Student: The target is a prolyl-tRNA editing protein from Bacteroidota: MASTELEEKRTKVYELLSNLNIDYKVYEHPPLDTIEIAQEYWKDIDAMHCKNLFFRNHKGNKHYLVIIKDTTPFVLKGLEKKLKQGKLTFGSEKRLSTYMGVKPGSVSPFGLINDGEHHVYVFMDEQLKTAEYISFHPNDNTASLVLKFSDFIKYLNYMGNKFEFISPNADID

The starting minibinder is: MSEEERNALEELLVLEEQLERAEDPDELRVILFYIMEAARRVSSLSDEEIRELAEEAEARGLEAFRRELRRIIEEIRRERR

A model of the two together, with the target as the first chain:
Amino acid sequence: MASTELEEKRTKVYELLSNLNIDYKVYEHPPLDTIEIAQEYWKDIDAMHCKNLFFRNHKGNKHYLVIIKDTTPFVLKGLEKKLKQGKLTFGSEKRLSTYMGVKPGSVSPFGLINDGEHHVYVFMDEQLKTAEYISFHPNDNTASLVLKFSDFIKYLNYMGNKFEFISPNADID
Amino acid sequence: MSEEERNALEELLVLEEQLERAEDPDELRVILFYIMEAARRVSSLSDEEIRELAEEAEARGLEAFRRELRRIIEEIRRERR
């Protein structure tokens, strides 16, 4: 029963990408709890890995997904300046479940499949444009899904959420 | 210290500030989750020290945890100048 529910989350992502004629590869692994474990599974994956950060505004009525390259440090003041959305607070487990259908360790732009109202505003680091291939969890942190960056943009356009590119550290000093 | 470790320490400072903004236990759990992820990227922190950080959050309350986290970060930065 529990494994059937997890399988449904992954399958929903795979079915959507297939219906969009998007090629992807899936790599299964345990949760990647340490750098040593992550390096073992990532050594053969030639793709940009990302941090996926889910925020709410101060009022709690707007939510954002911020995607940056995994090696890019996030500096909250710089992000707040670039996003121009006021103070940002990490969204709760309840908000993640409600708007993205994911848990903290599994935050992914594929969670937008669960955002039927297109409520989540997406911000992406311009560095992501340098990737030929990009990797995200398929809403489950025991797998990594790899696709072309151009196909990831095709996916985002299909989902209909607002998105834009930012340079999170360019004007900070 | 490595660029990865330096970035993790800066992220920990951001996450420590995020604790002040949290409005409920669910938000605290998410922030604590990210703190533990960042702490694992700091090679000078042992598995035991990471477990002690988690225990501080559960046992002694948020302010004690924040104070200890700030102390650890500053100590590491001082030693690695």

Tutor: All structures and outcomes here are computed predictions, not measurements.

Student: What does E11L+F33M do to the binder?

Tutor: The modelled interaction gets weaker. On the first helix, E11 forms a salt bridge with target K51 and lies against F74, whereas leucine finds no lasting partner. On the second, methionine keeps F33's contact with target P104 but loses G105. Either change could be responsible.

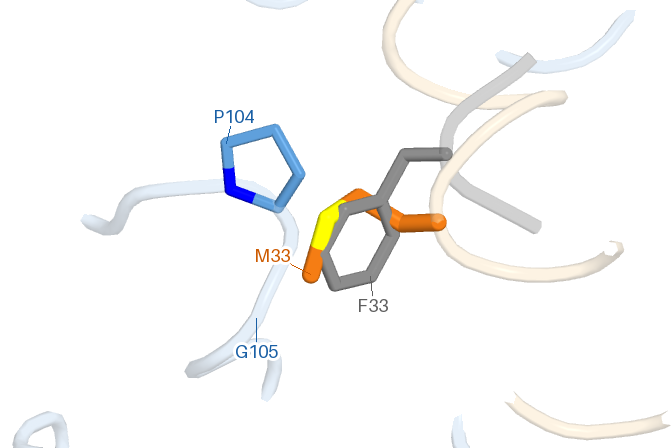
F33M beside target P104 and G105, with the old side chain gray, the new one orange and target residues blue. In every panel, a dashed line is a polar contact in that particular model; the description keeps to bonds found in a majority of the models.

Student: And E27L, on the second helix?

Tutor: It is expected to reduce affinity sharply. Leucine touches target F90 but gives up glutamate's salt bridges to R56 and R95, and binder Q18 loses its hydrogen bonds to the target backbone. This positively charged patch appears to want an acid.

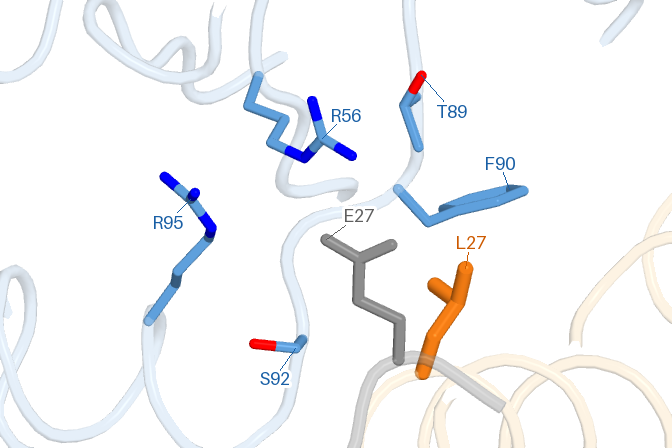
E27L with target R56, F90, S92 and R95.

Student: How does E16A+Y34H fare?

Tutor: The calculation favors it, so it becomes the parent sequence, the basis for further changes. Position 16 has no stable target contact either way, and histidine rests on target F90 as tyrosine does. Binder E10 and E11 gain contact with target P73, while E27 loses its bridge to R95. Alanine's helix preference or histidine's smaller ring might help, but this mutant cannot separate them.

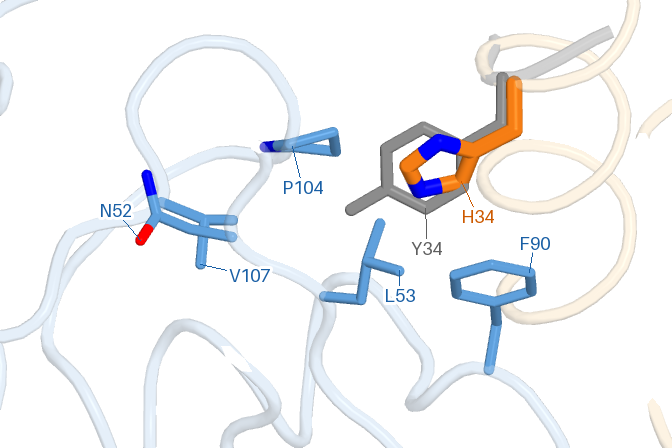
Y34H near target L53, F90 and P104.

Student: What about F33Y?

Tutor: Predicted affinity is essentially unchanged, and the parent sequence stays. Either ring lies against target P104 and G105, so the hydroxyl seems to add little.

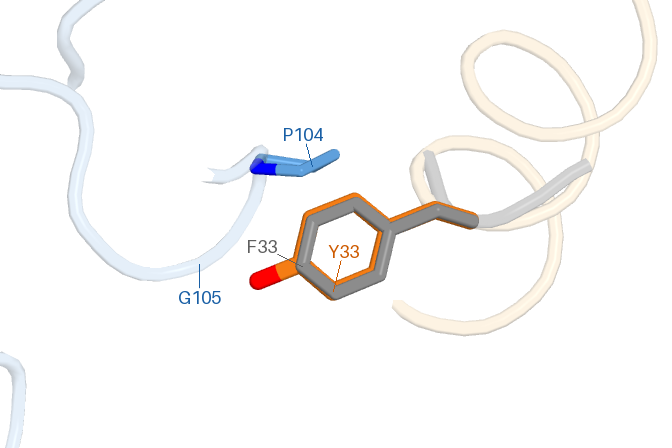
F33Y beside target P104 and G105.

Student: Suppose the binder gets E10I+H34Y?

Tutor: That is predicted to destabilize the complex. E10 sits against target P73 and V75, which isoleucine only grazes. The restored tyrosine reaches target L53 as well as F90, yet the pair does worse. With position 10 also changing, we cannot blame tyrosine alone.

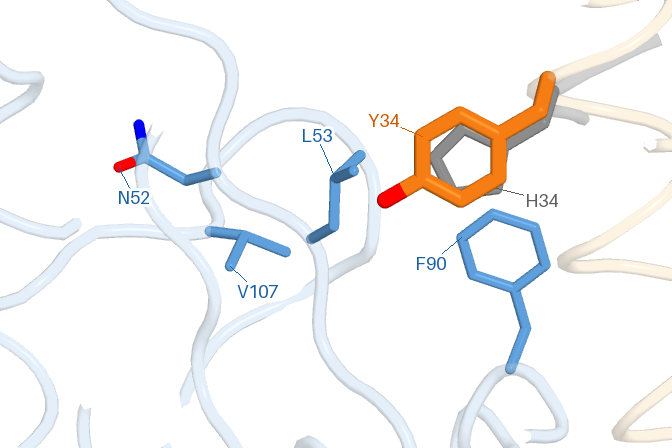
H34Y near target N52, L53 and F90.

Student: Does V30I make a difference?

Tutor: Yes, the modelled interaction weakens. Both side chains touch target F90 and S92, but isoleucine trades E93 for P104. The extra carbon may fit poorly at this spot on the second helix.

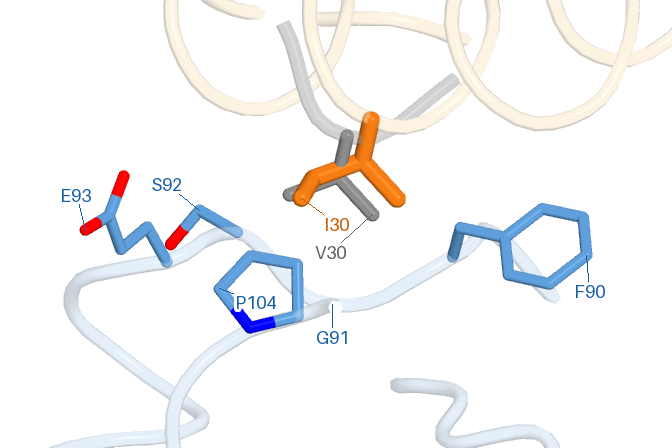
V30I among target F90, S92, E93 and P104.

Student: What happens with R21E, late in the first helix?

Tutor: It is strongly disfavored by the calculation. Arginine forms a salt bridge with target E80 and a hydrogen bond to the L88 backbone. Glutamate loses these, though it pairs with target K87. Arginine's reach and hydrogen bonding seem to outweigh the cost of sitting near that lysine.

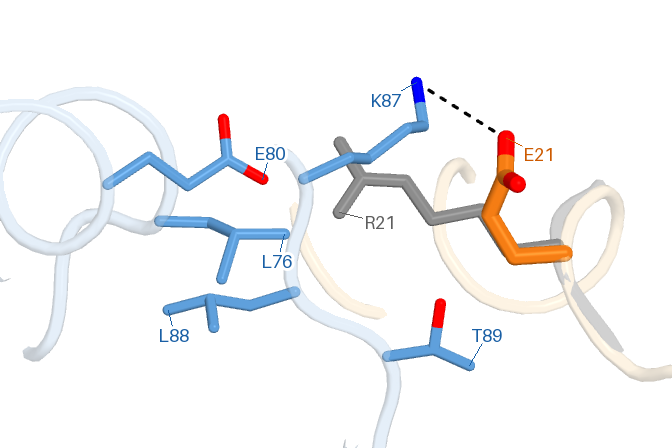
R21E with target E80, K87, L88 and T89.

Student: And E10D+E11Y?

Tutor: Expected affinity drops. The shorter aspartate loses target P73 and V75. Tyrosine leans on target K51, but without E11's salt bridge or its hydrogen bond to the F74 backbone. Both mutants replacing E11 do worse, which suggests glutamate suits this site, though each carries a second change.

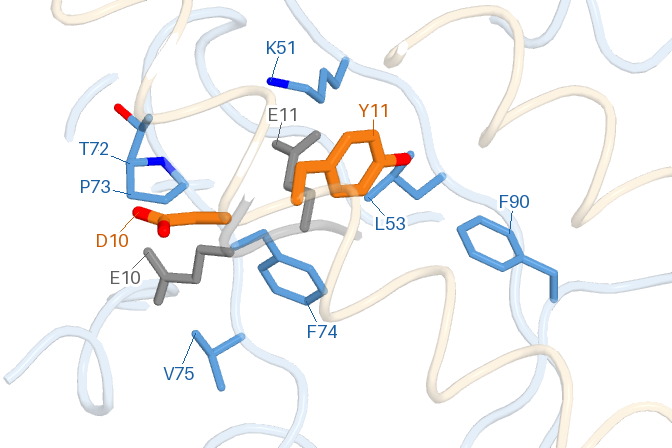
E10D+E11Y near target K51, P73, F74 and V75.

Student: What does R41S do, further along the second helix?

Tutor: It is predicted to destabilize the complex greatly. R41 sits near the like-charged target K51, and serine has no lasting target contact. Removing a repulsion would ordinarily help, so the contacts do not explain this result.

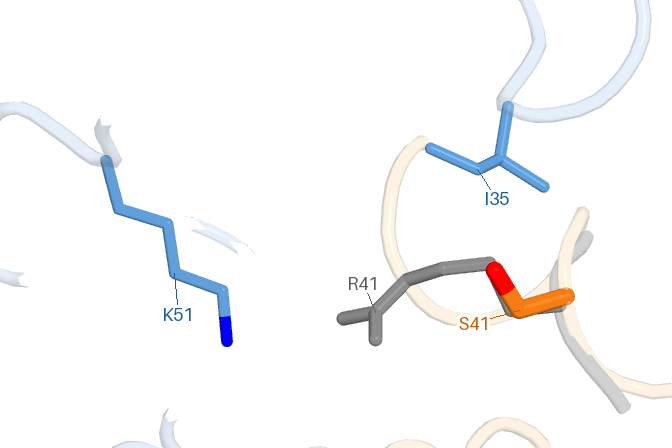
R41S with target I35 and K51.

Student: How about L15M+I31E?

Tutor: The modelled interaction gets far weaker, and the binder cannot be placed reliably. In the parent sequence, L15 touches target F74 and F90, and I31 touches F90. A charge in this hydrophobic patch is a plausible cause, but methionine may contribute.

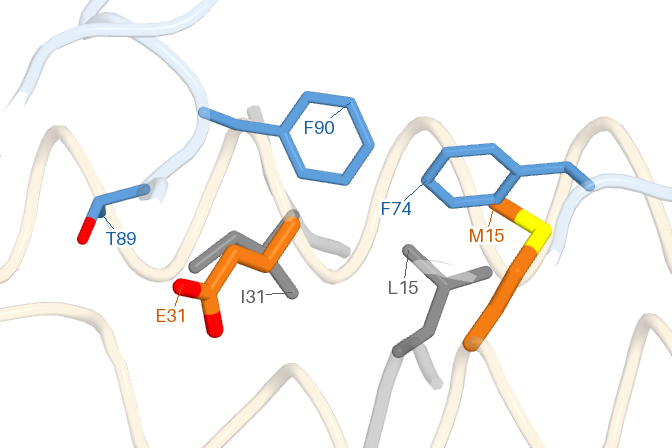
L15M+I31E near target F74, T89 and F90.

Student: What comes of E4I+D26Y?

Tutor: The calculation heavily disfavors it, again leaving the binding position uncertain. Binder E4 only brushes target I35, while D26 lies against S92, near the like-charged E93. Tyrosine might be too bulky there, but neither change is tested alone.

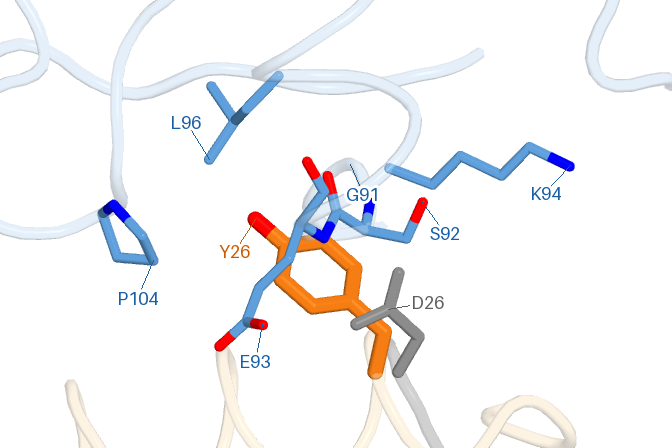
D26Y near target S92 and E93, with the mutant laid onto the parent sequence's pose.

Student: And I31V?

Tutor: This is expected to enhance affinity, and it becomes the new parent sequence. Valine only skims target F90, which isoleucine touches more fully, while binder R40 gains a hydrogen bond to the backbone of target D33. Perhaps the smaller side chain lets the second helix settle better.

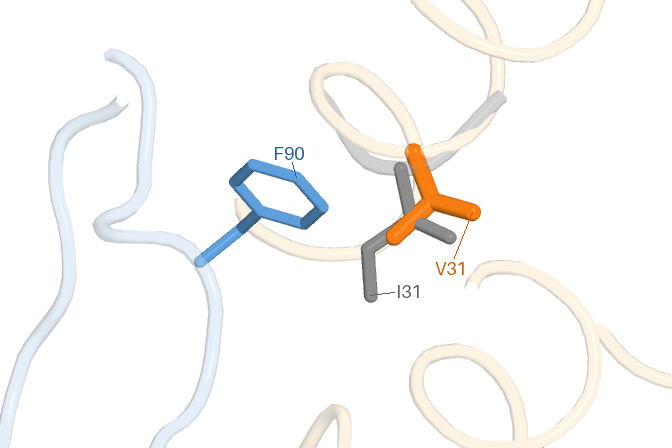
I31V beside target F90.

Student: What about I50L, on the third helix?

Tutor: Predicted affinity falls steeply. Neither residue holds a target contact, and binder V31 moves against target F90. The contacts give no clear explanation, though altered packing within the binder is possible.

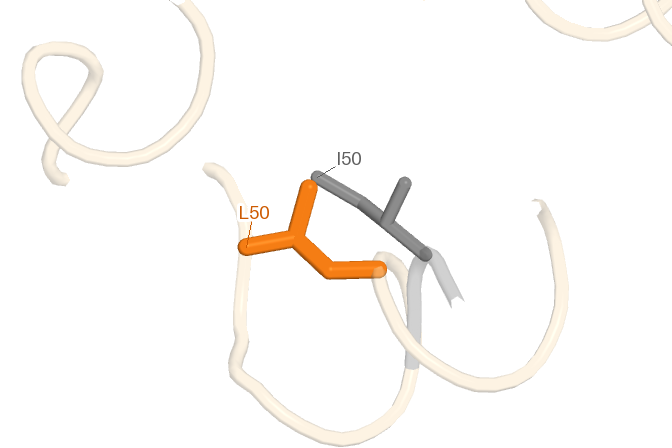
I50L with the old binder laid onto the new pose and no target residue close enough to draw.

Student: And the combination I50L+E56R?

Tutor: It is also strongly disfavored relative to the parent sequence. Neither third-helix position engages the target, before or after, but binder R40 loses target D33, and binder R29 stops packing against E93. Since I50L alone does badly, E56R need not be the cause.

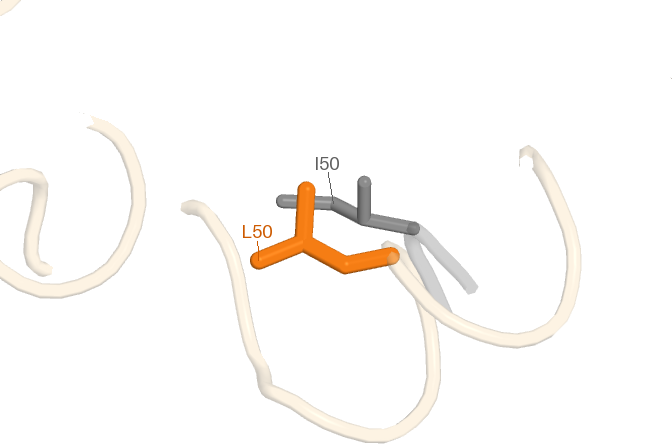
I50L in the double mutant, with the old binder laid onto the new pose and no target residue nearby.

Student: Does F33Y behave differently with V31 present?

Tutor: No, the modelled interaction again stays about level, and the change is not kept. Both rings cover target P104 and G105.

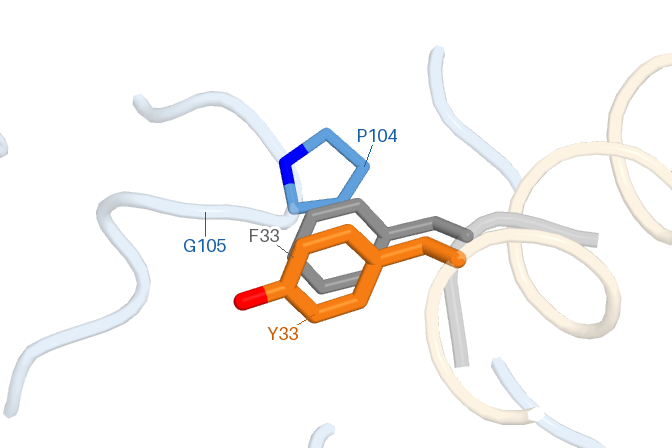
F33Y against target P104 and G105.

Student: What does E23N do, in the loop after the first helix?

Tutor: It is predicted to destabilize the complex. Glutamate forms a salt bridge with target R56, which the shorter, neutral asparagine hardly reaches. Losing that charge pair is the likely reason.

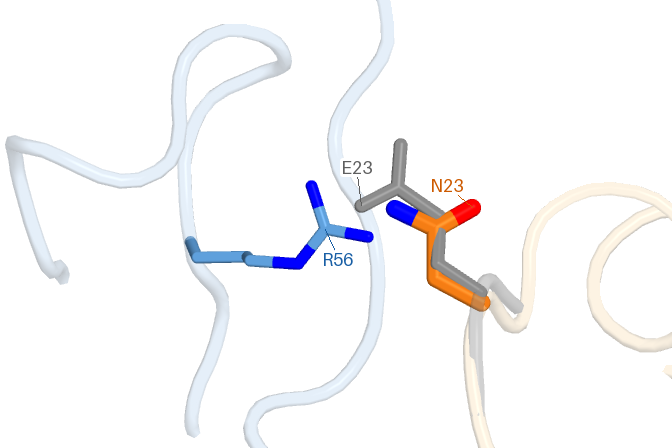
E23N beside target R56.

Student: Which design is best overall?

Tutor: The one carrying E16A+I31V+Y34H. Its modelled interaction is much stronger than the starting design's, and its interface is confidently predicted: MSEEERNALEELLVLAEQLERAEDPDELRVVLFHIMEAARRVSSLSDEEIRELAEEAEARGLEAFRRELRRIIEEIRRERR

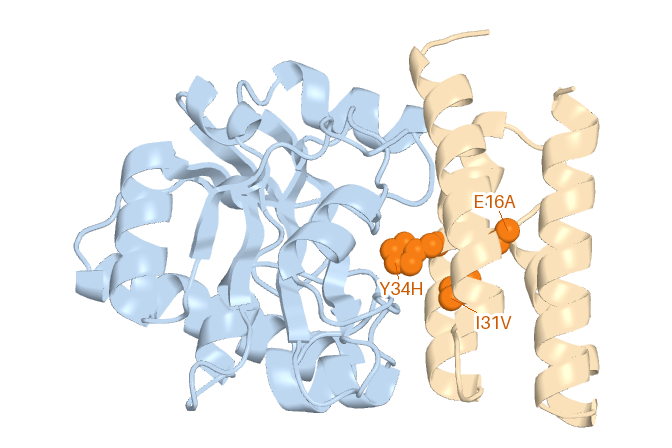
The final complex, with the target pale blue, the binder pale orange and side chains differing from the start as orange spheres.

Student: So what does this target want from a binder?

Tutor: The predictions favor modestly sized hydrophobic residues around target F74 and F90: binder V14, L15, V30 and V31, with isoleucine doing worse at 30 and 31. H34 also rests on F90, though it is favored only in combination with A16. At binder position 33, phenylalanine and tyrosine serve about equally against target P104 and G105.

Around that center, they favor matched charges: binder E23 and E27 for target R56, R21 for target E80, and probably E11 for target K51. Binder N7, Q18 and R40 hydrogen-bond to the target backbone, and binder R29 pairs with target E93, though none of these is varied.

The calculation disfavors neutralizing binder E23 or E27, reversing the charge at 21, and possibly putting a charge at 31 or bulk at 26. It also favors keeping binder R41 and I50, although their target contacts alone would not suggest it.